# Side-chain swaps in a nanobody against a DUF1878 protein

The target was a DUF1878 domain-containing protein from Bacillaceae.

Target sequence: METIEERVERLEFYNELTVKSIDLSAYPFYALIMENKLTEEEMQETEELCTRLAKKYEVMQEEGFVHYTALLIEFAGMLTPKLKPRQAIMALRDQDLFLPLMKKLYELSLTYE

Starting nanobody, numbered sequentially along the chain: EVQLVESGGGLVQAGGSLRLFCAASGFTNGPYIDSWLRQAPGKRREWVALIDPEDYLFYADSVKDRFTISRDNAKNTVSLQMNSLKPEDTAIYFCARLLFIKTGRERYLQLYWGQGTQVTVSS

Backbone model:
Amino acid sequence: METIEERVERLEFYNELTVKSIDLSAYPFYALIMENKLTEEEMQETEELCTRLAKKYEVMQEEGFVHYTALLIEFAGMLTPKLKPRQAIMALRDQDLFLPLMKKLYELSLTYE
Amino acid sequence: EVQLVESGGGLVQAGGSLRLFCAASGFTNGPYIDSWLRQAPGKRREWVALIDPEDYLFYADSVKDRFTISRDNAKNTVSLQMNSLKPEDTAIYFCARLLFIKTGRERYLQLYWGQGTQVTVSS
Repeated sequence: METIEERVERLEFYNELTVKSIDLSAYPFYALIMENKLTEEEMQETEELCTRLAKKYEVMQEEGFVHYTALLIEFAGMLTPKLKPRQAIMALRDQDLFLPLMKKLYELSLTYE
Repeated sequence: EVQLVESGGGLVQAGGSLRLFCAASGFTNGPYIDSWLRQAPGKRREWVALIDPEDYLFYADSVKDRFTISRDNAKNTVSLQMNSLKPEDTAIYFCARLLFIKTGRERYLQLYWGQGTQVTVSS
């Protein structure tokens, strides 16, 4: 019978093999999650935040808004403290996740640089 | 080193007014985005108002035409005038400042928070 410790060692080995088999440079957001040790729940919370803000961005565009700074404040304020906001924006953008929103947030971050 | 300190909270009757103040200290020169957020019991924090580095003002729909954000750069203060208060405005109000930080090779956005001030609106 496999012990808990033996199972963890086997799963860690499988994880090492899996990581070696993929090109993480194509997945900067997943790399950021692993580097900062986000839990599955924290990752889901981040994705839910981006989904809500992406919908808000679409509505604001349809209504003719020209100033979107509130989105950046909301993103930075609700993002897990384990992630730095600009790193998260760049990682999501470079992984093609929530791309219209992430492009806008990145643009806003440069305006205030 | 950097600090945001809110004041002006308290208990007020519905329809009343309060003015919140935020004193900022220890920050280097801007640009800054200054904002107020609030958190009601059992709710997520929500954005209330902001003023950007070019002094454009933005408000959440729930407070538009009742609240006014202002900033005095000479005194390093940010204020929120709250009129026609409703019980739904009961929350802890936080002053927040967003700025870009450059440390060596690192470049990141940082949002700084005050400790919050309680606003309670009774009916």

Nothing was measured in the laboratory; every structure and every effect on binding was a computed prediction.

## p.Phe100Tyr

Versus the parent, at this stage the starting nanobody, the p.Phe100Tyr variant was predicted to be the weaker binder. The swap added a hydroxyl to an aromatic ring in CDR3. Neither molecule could be placed reliably on the target, so no contact could account for the loss.

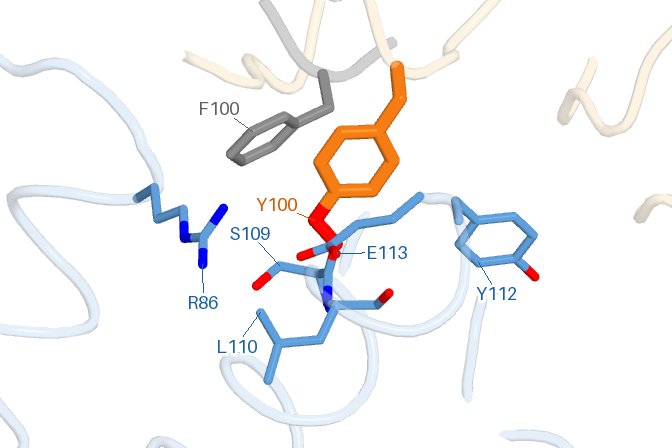
The p.Phe100Tyr swap, with the old side chain in gray, the new one in orange and target residues, including Arg86, Ser109 and Tyr112, in blue. Dashes in these pictures mark polar contacts in a single prediction; some don't hold up in repeat predictions, and the text doesn't count them.

## p.Leu109Ala

For this binder, p.Leu109Ala hindered predicted binding. Alanine reduced a CDR3 leucine to a methyl group. Useful nonpolar surface may have been lost, although the binding geometry was uncertain both before and after.

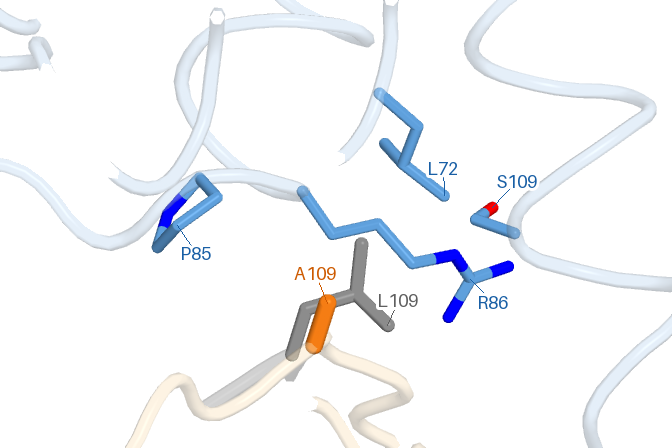
The p.Leu109Ala swap with target Leu72, Pro85, Arg86 and Ser109.

## p.Ile33Lys

Modelled binding to the target under p.Ile33Lys was impaired. A branched hydrocarbon in CDR1 became a long, positively charged side chain. Such a charge is costly to bury, but without a dependable complex for either sequence, that explanation remained conjecture.

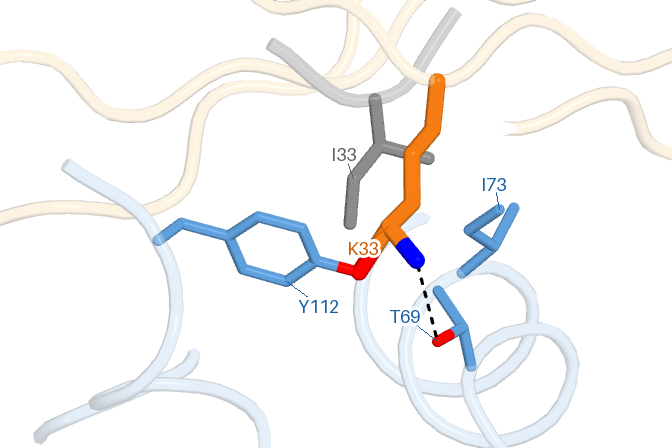
The p.Ile33Lys swap with target Thr69, Ile73 and Tyr112.

## p.Leu98Phe

On evaluation, the p.Leu98Phe design was predicted to bind more weakly than the parent. This CDR3 position stayed hydrophobic, which suggested that size or shape mattered too. No trustworthy pose was available to test the idea.

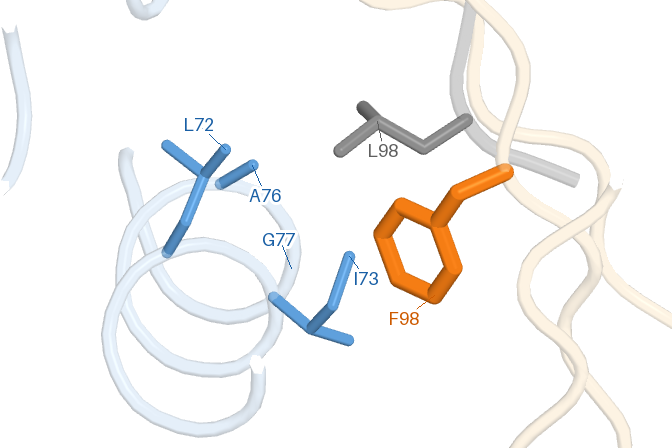
The p.Leu98Phe swap with target Leu72, Ile73, Ala76 and Gly77.

## p.Asp52Met/p.Arg107Tyr

Carrying p.Asp52Met/p.Arg107Tyr, the nanobody was expected to be a weaker binder than the parent. It lost a negative charge in CDR2 and a positive one in CDR3. Its placement stayed unresolved, and the effects of the two swaps could not be separated.

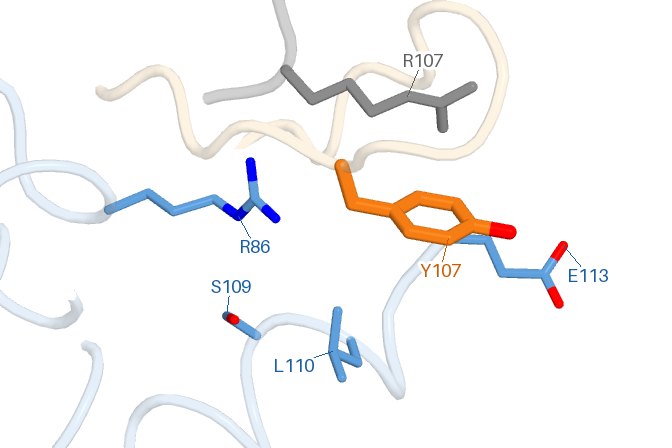
The p.Arg107Tyr swap with target Arg86 and Glu113, the old binder superimposed on the new pose.

## p.Ile33Met

The p.Ile33Met variant was set against the parent, and its computed binding was about the same. Methionine, unlike lysine, kept this CDR1 position uncharged and nonpolar, which may have been why it was tolerated. The contacts remained uncertain, and isoleucine was retained.

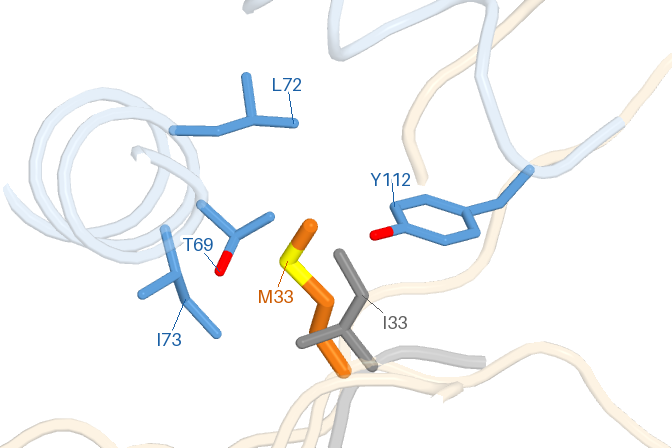
The p.Ile33Met swap with target Thr69, Leu72, Ile73 and Tyr112.

## p.Leu98Glu

Compared with the parent, the p.Leu98Glu variant was modelled as the weaker binder. No credible pose showed why. A carboxylate and a large ring had now both fared worse here, hinting at a preference for leucine's moderate aliphatic bulk.

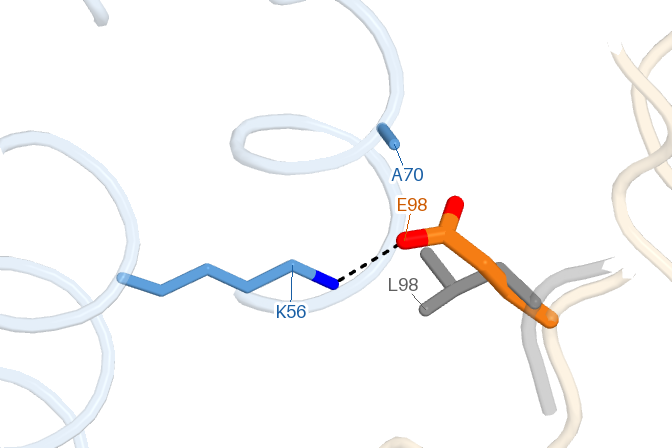
The p.Leu98Glu swap with target Lys56 and Ala70, the old binder superimposed on the new pose.

## p.Leu109Tyr

In this nanobody, p.Leu109Tyr was predicted to hinder binding. The complex was again poorly defined. Since both alanine and tyrosine fell short of leucine, the position appeared to suit a nonpolar side chain of intermediate size.

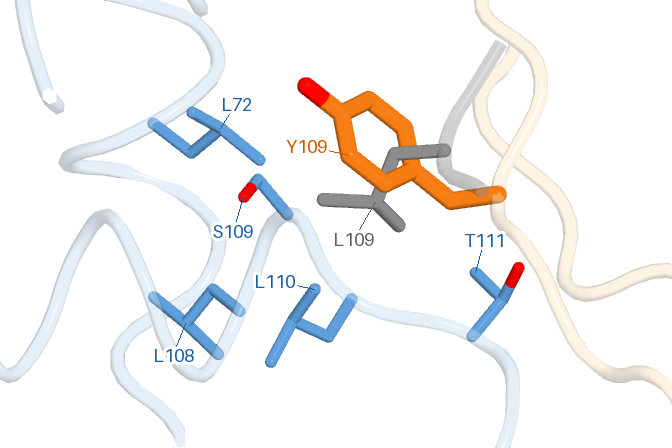
The p.Leu109Tyr swap with target Leu72, Leu108 and Ser109, the old binder overlaid on the new pose.

## p.Pro53Gln/p.Leu57Thr/p.Leu109Ala

Under p.Pro53Gln/p.Leu57Thr/p.Leu109Ala, predicted binding was impaired. Two polar swaps in CDR2 accompanied the alanine that had already been unfavorable alone. They did not rescue it, and with no settled pose their own effects stayed unknown.

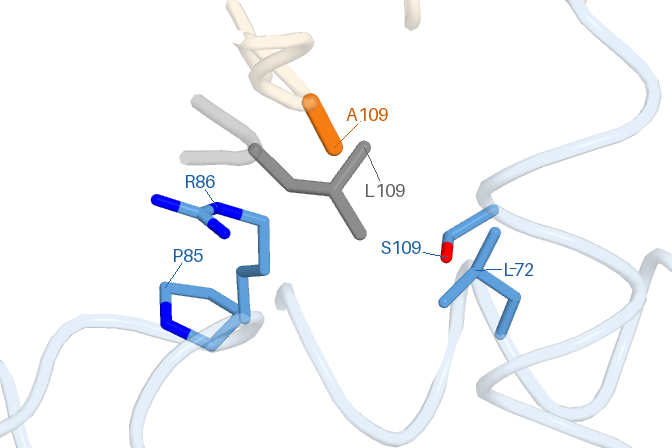
The p.Leu109Ala swap beside target Leu72, Pro85, Arg86 and Ser109.

## p.Leu111Met

When p.Leu111Met was evaluated, the design was predicted to bind more strongly than the parent. The nanobody now took a well-defined position, with Met111 of CDR3 lying against Ile73, Ala76 and Gly77 on a target helix. Alanine and glycine leave a shallow patch on a helical surface, and methionine's longer reach may have covered it better than leucine could. This design became the parent.

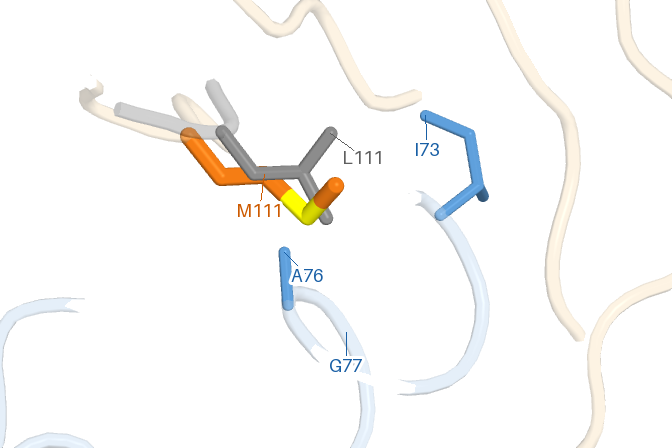
The p.Leu111Met swap with target Ile73, Ala76 and Gly77.

## p.Gly104Pro

Carrying p.Gly104Pro, the nanobody was predicted to be a far stronger binder than the parent. Neither glycine nor proline at this CDR3 position made persistent contact with the target. Elsewhere, binder Asp52 gained a hydrogen bond and packing with target Tyr112, while binder Phe100 left target Glu113 and met the nonpolar Leu72.

Glycine allows a backbone many conformations, whereas proline permits few. The benefit therefore plausibly came from holding the loop in a shape suited to binding. The swap was carried forward.

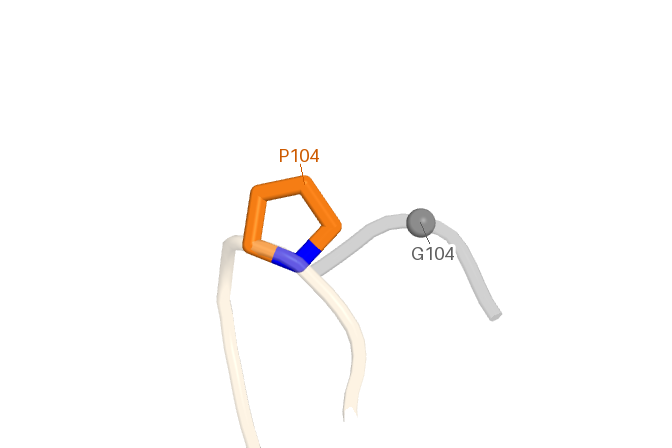
The p.Gly104Pro swap, with the old binder overlaid on the new pose and no target residue near enough to draw.

## p.Gly30His/p.Pro53Tyr

Set against the parent, the p.Gly30His/p.Pro53Tyr variant showed superior computed binding. In CDR2, Pro53 had rested against target Tyr112; Tyr53 kept that packing and added a backbone hydrogen bond to the same residue, while binder Asp52 lost its hold there. Position 30 in CDR1 had no lasting target contact before or after.

The contacts pointed toward Tyr53, but neither swap was tried alone, and an indirect contribution from His30 remained possible. Both passed into the new parent.

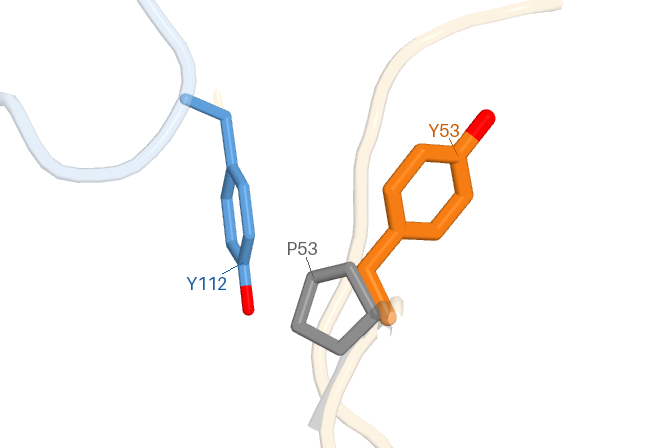
The p.Pro53Tyr swap with target Tyr112.

## p.Phe58Asp/p.Leu109Met

Versus the parent, the p.Phe58Asp/p.Leu109Met variant was predicted to be about as good a binder. Phe58 in CDR2 had leaned on target His67, whereas Asp58 only grazed Ala70. Met109 preserved leucine's contacts with target Leu72, Pro85 and Ser109 and also reached Arg86, consistent with a site suited to medium-sized hydrophobic groups.

Binder Arg45 gained a hydrogen bond to the backbone of target Gly77. At target Tyr112, binder Asp52 recovered its packing and hydrogen bond as Tyr53 lost its backbone bond. Gains and losses may have cancelled, and the parent was kept.

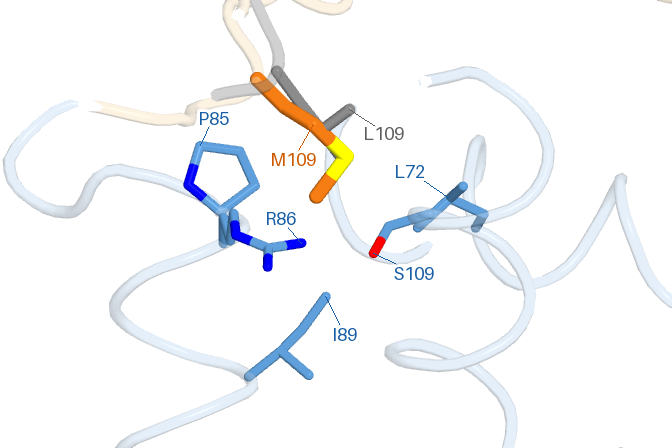
The p.Leu109Met swap with target Leu72, Pro85, Arg86 and Ser109.

## p.Ile33Arg

For this binder, p.Ile33Arg severely hindered predicted binding. Ile33 had packed against target Ile73 and Tyr112, and with arginine there the complex could no longer be placed reliably. Together with the lysine and methionine results, this suggested a nonpolar site that accepted some change of shape but resisted a long, charged side chain.

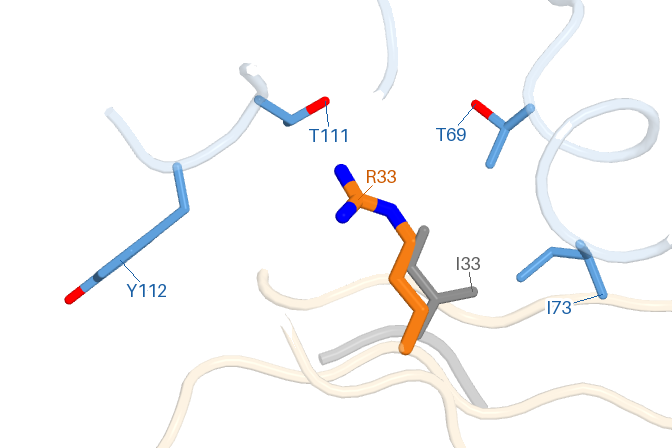
The p.Ile33Arg swap with target Thr69, Ile73, Thr111 and Tyr112.

## p.Leu50His/p.Phe58Tyr/p.Phe100Asn

Modelled binding under p.Leu50His/p.Phe58Tyr/p.Phe100Asn was impaired. In CDR2, His50 kept leucine's contact with target Thr69 but exchanged Ala70 for Ile73, and Tyr58 stayed on target His67. Asn100 still touched target Tyr112 and formed a hydrogen bond to Arg86, but gave up phenylalanine's packing against Leu72 and Ser109.

Binder Ser35, Trp47 and Leu98 gained interactions, while Pro31, Ile33 and Tyr53 lost some. All three swaps raised polarity, and the new bonds may not have repaid the lost hydrophobic burial, though no single swap could be blamed.

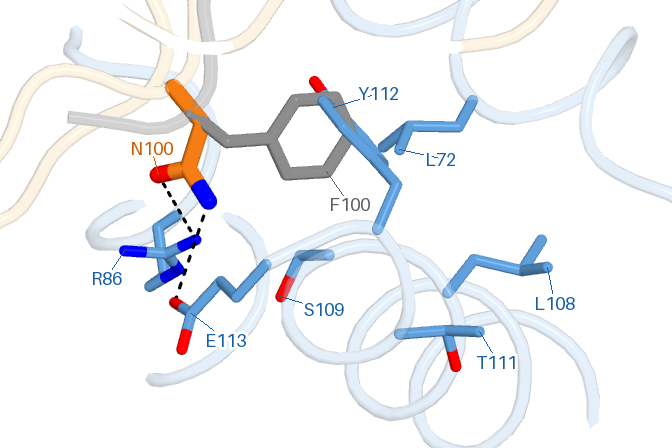
The p.Phe100Asn swap with target Leu72, Arg86, Ser109 and Tyr112.

## p.Phe58Asp

Evaluated alone, p.Phe58Asp gave a design expected to bind about as strongly as the parent. Ring packing on target His67 again gave way to a glancing contact with Ala70. Binder Tyr56 now met His67, and binder Arg45 hydrogen-bonded to the backbone of target Gly77, perhaps compensating for the missing ring. The parent stayed unchanged.

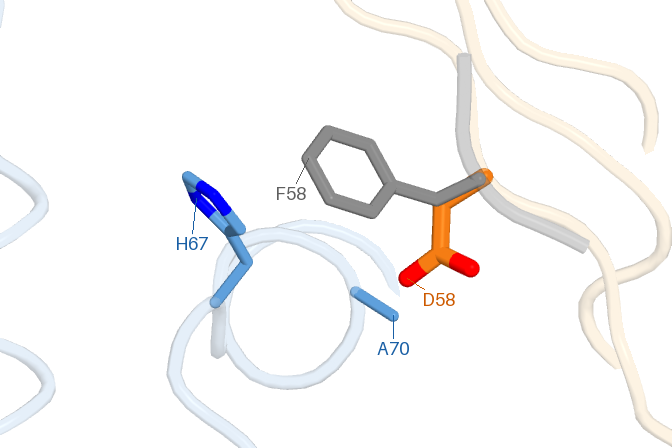
The p.Phe58Asp swap with target His67 and Ala70.

## p.Leu98Ile

With p.Leu98Ile, the nanobody was predicted to be a far weaker binder than the parent. Leu98 had sat against target Leu72 and Ile73, whereas the variant had no dependable pose. Isoleucine matches leucine in size but branches closer to the backbone, which may have disturbed the packing or the base of CDR3. As with phenylalanine, hydrophobicity alone appeared insufficient.

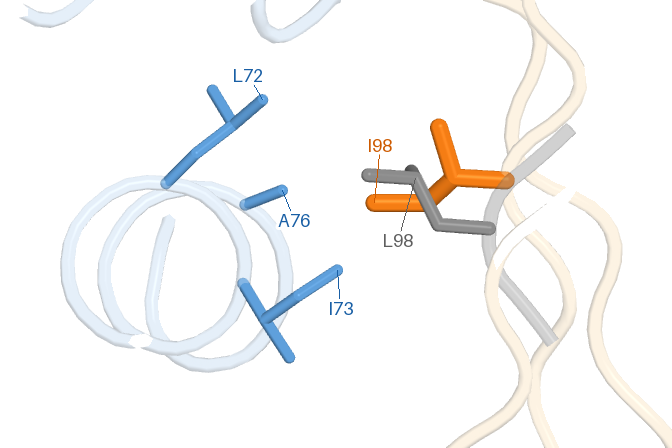
The p.Leu98Ile swap with target Leu72, Ile73 and Ala76.

## p.Ser35Gly/p.Phe58Met

The p.Ser35Gly/p.Phe58Met variant was set against the parent, and its computed binding was far inferior. Position 35 in CDR1 only brushed target Ile73 with either residue, and Met58 kept target His67 while adding Phe65. However, binder Ile33 slipped from target Ile73 and Tyr112 to Thr69, and binder Tyr53 traded its backbone bond to Tyr112 for packing and a hydrogen bond with Thr111.

Because position 58 had tolerated aspartate, loosening of the backbone by Gly35 was a plausible cause, but the design did not isolate it.

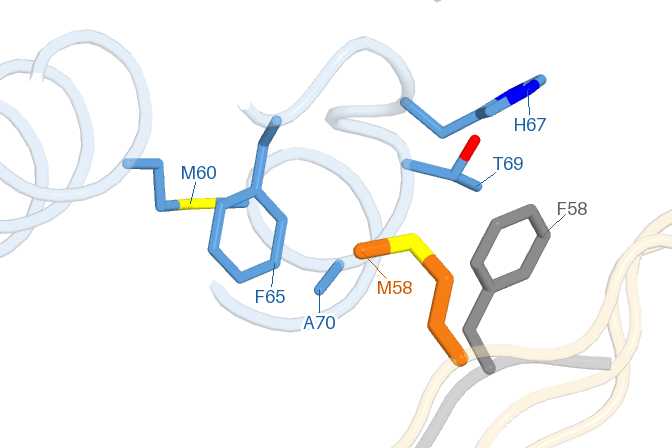
The p.Phe58Met swap with target Phe65, His67 and Ala70.

## p.Phe58Asp/p.Arg107Asn/p.Met111Phe

Versus the parent, the p.Phe58Asp/p.Arg107Asn/p.Met111Phe variant was predicted to be the stronger binder. Asp58 kept only a light touch on target His67, which binder Tyr56 again took up. Asn107 retained arginine's backbone hydrogen bond to target Arg86 and its packing with Glu113, but replaced the salt bridge to Glu113 with a hydrogen bond.

Phe111 covered target Ile73, Ala76 and Gly77, as methionine had. Binder Trp113 gained packing with target Met78 and a hydrogen bond to the Gly77 backbone, while binder Phe100 lost contact with Leu72. A flat ring may have suited the shallow helical patch, but only Asp58 had been tried alone, with little effect, so the credit belonged to the combination. All three swaps were kept.

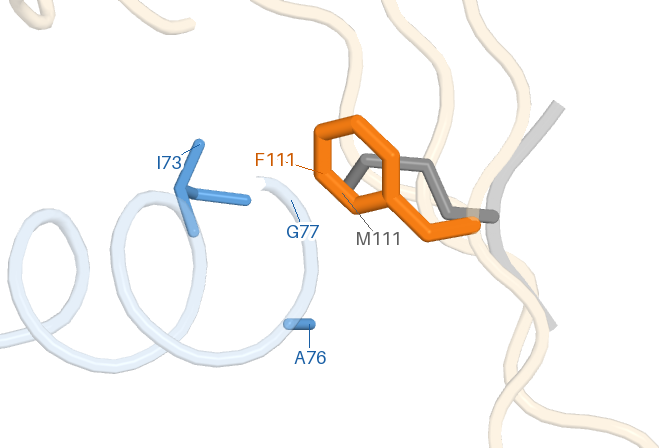
The p.Met111Phe swap with target Ile73, Ala76 and Gly77.

## p.Gly30His/p.Pro53Tyr/p.Phe58Asp/p.Gly104Pro/p.Arg107Asn/p.Leu111Phe

These accumulated swaps made the best design, which had a confidently modelled interface and was predicted to bind far better than the starting nanobody.

Final sequence: EVQLVESGGGLVQAGGSLRLFCAASGFTNHPYIDSWLRQAPGKRREWVALIDYEDYLDYADSVKDRFTISRDNAKNTVSLQMNSLKPEDTAIYFCARLLFIKTPRENYLQFYWGQGTQVTVSS

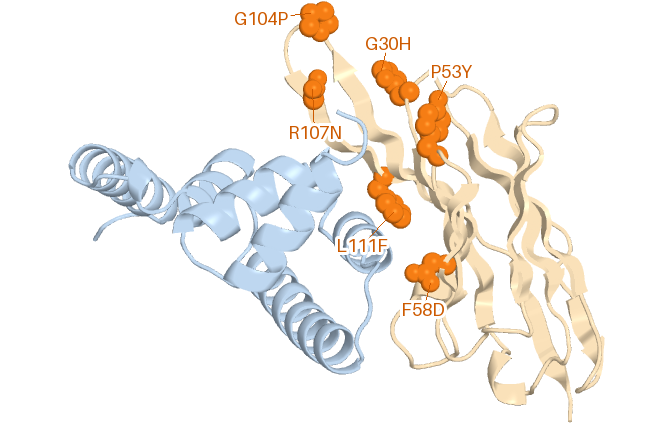
The whole final complex, with the target in pale blue, the binder in pale orange and side chains that differ from the start as orange spheres.

The predictions favored a binder that covered the target's helical surface from Thr69 to Gly77 with closely fitted nonpolar groups. On the binder, this meant leucine specifically at 98, isoleucine at 33 (methionine was tolerated early on), and methionine or, in the final combination, phenylalanine at 111. Leucine or methionine at 109 bridged target Leu72, Pro85 and Ser109, while binder Pro31, Ile33, Tyr53 and Phe100 gathered around target Tyr112.

Proline at binder position 104 was strongly favored despite making no lasting contact. Polar groups served alongside the nonpolar core: binder Glu106 paired with target Lys84, Asn107 bonded to target Arg86 and Glu113, and position 58 did not need a ring.

The changes to avoid, as predicted, were positive charge at 33, charge or altered shape at 98, a much smaller or bulkier residue at 109, and a more polar one at 100. Glycine at 35 was also suspect, though it was seen only in combination.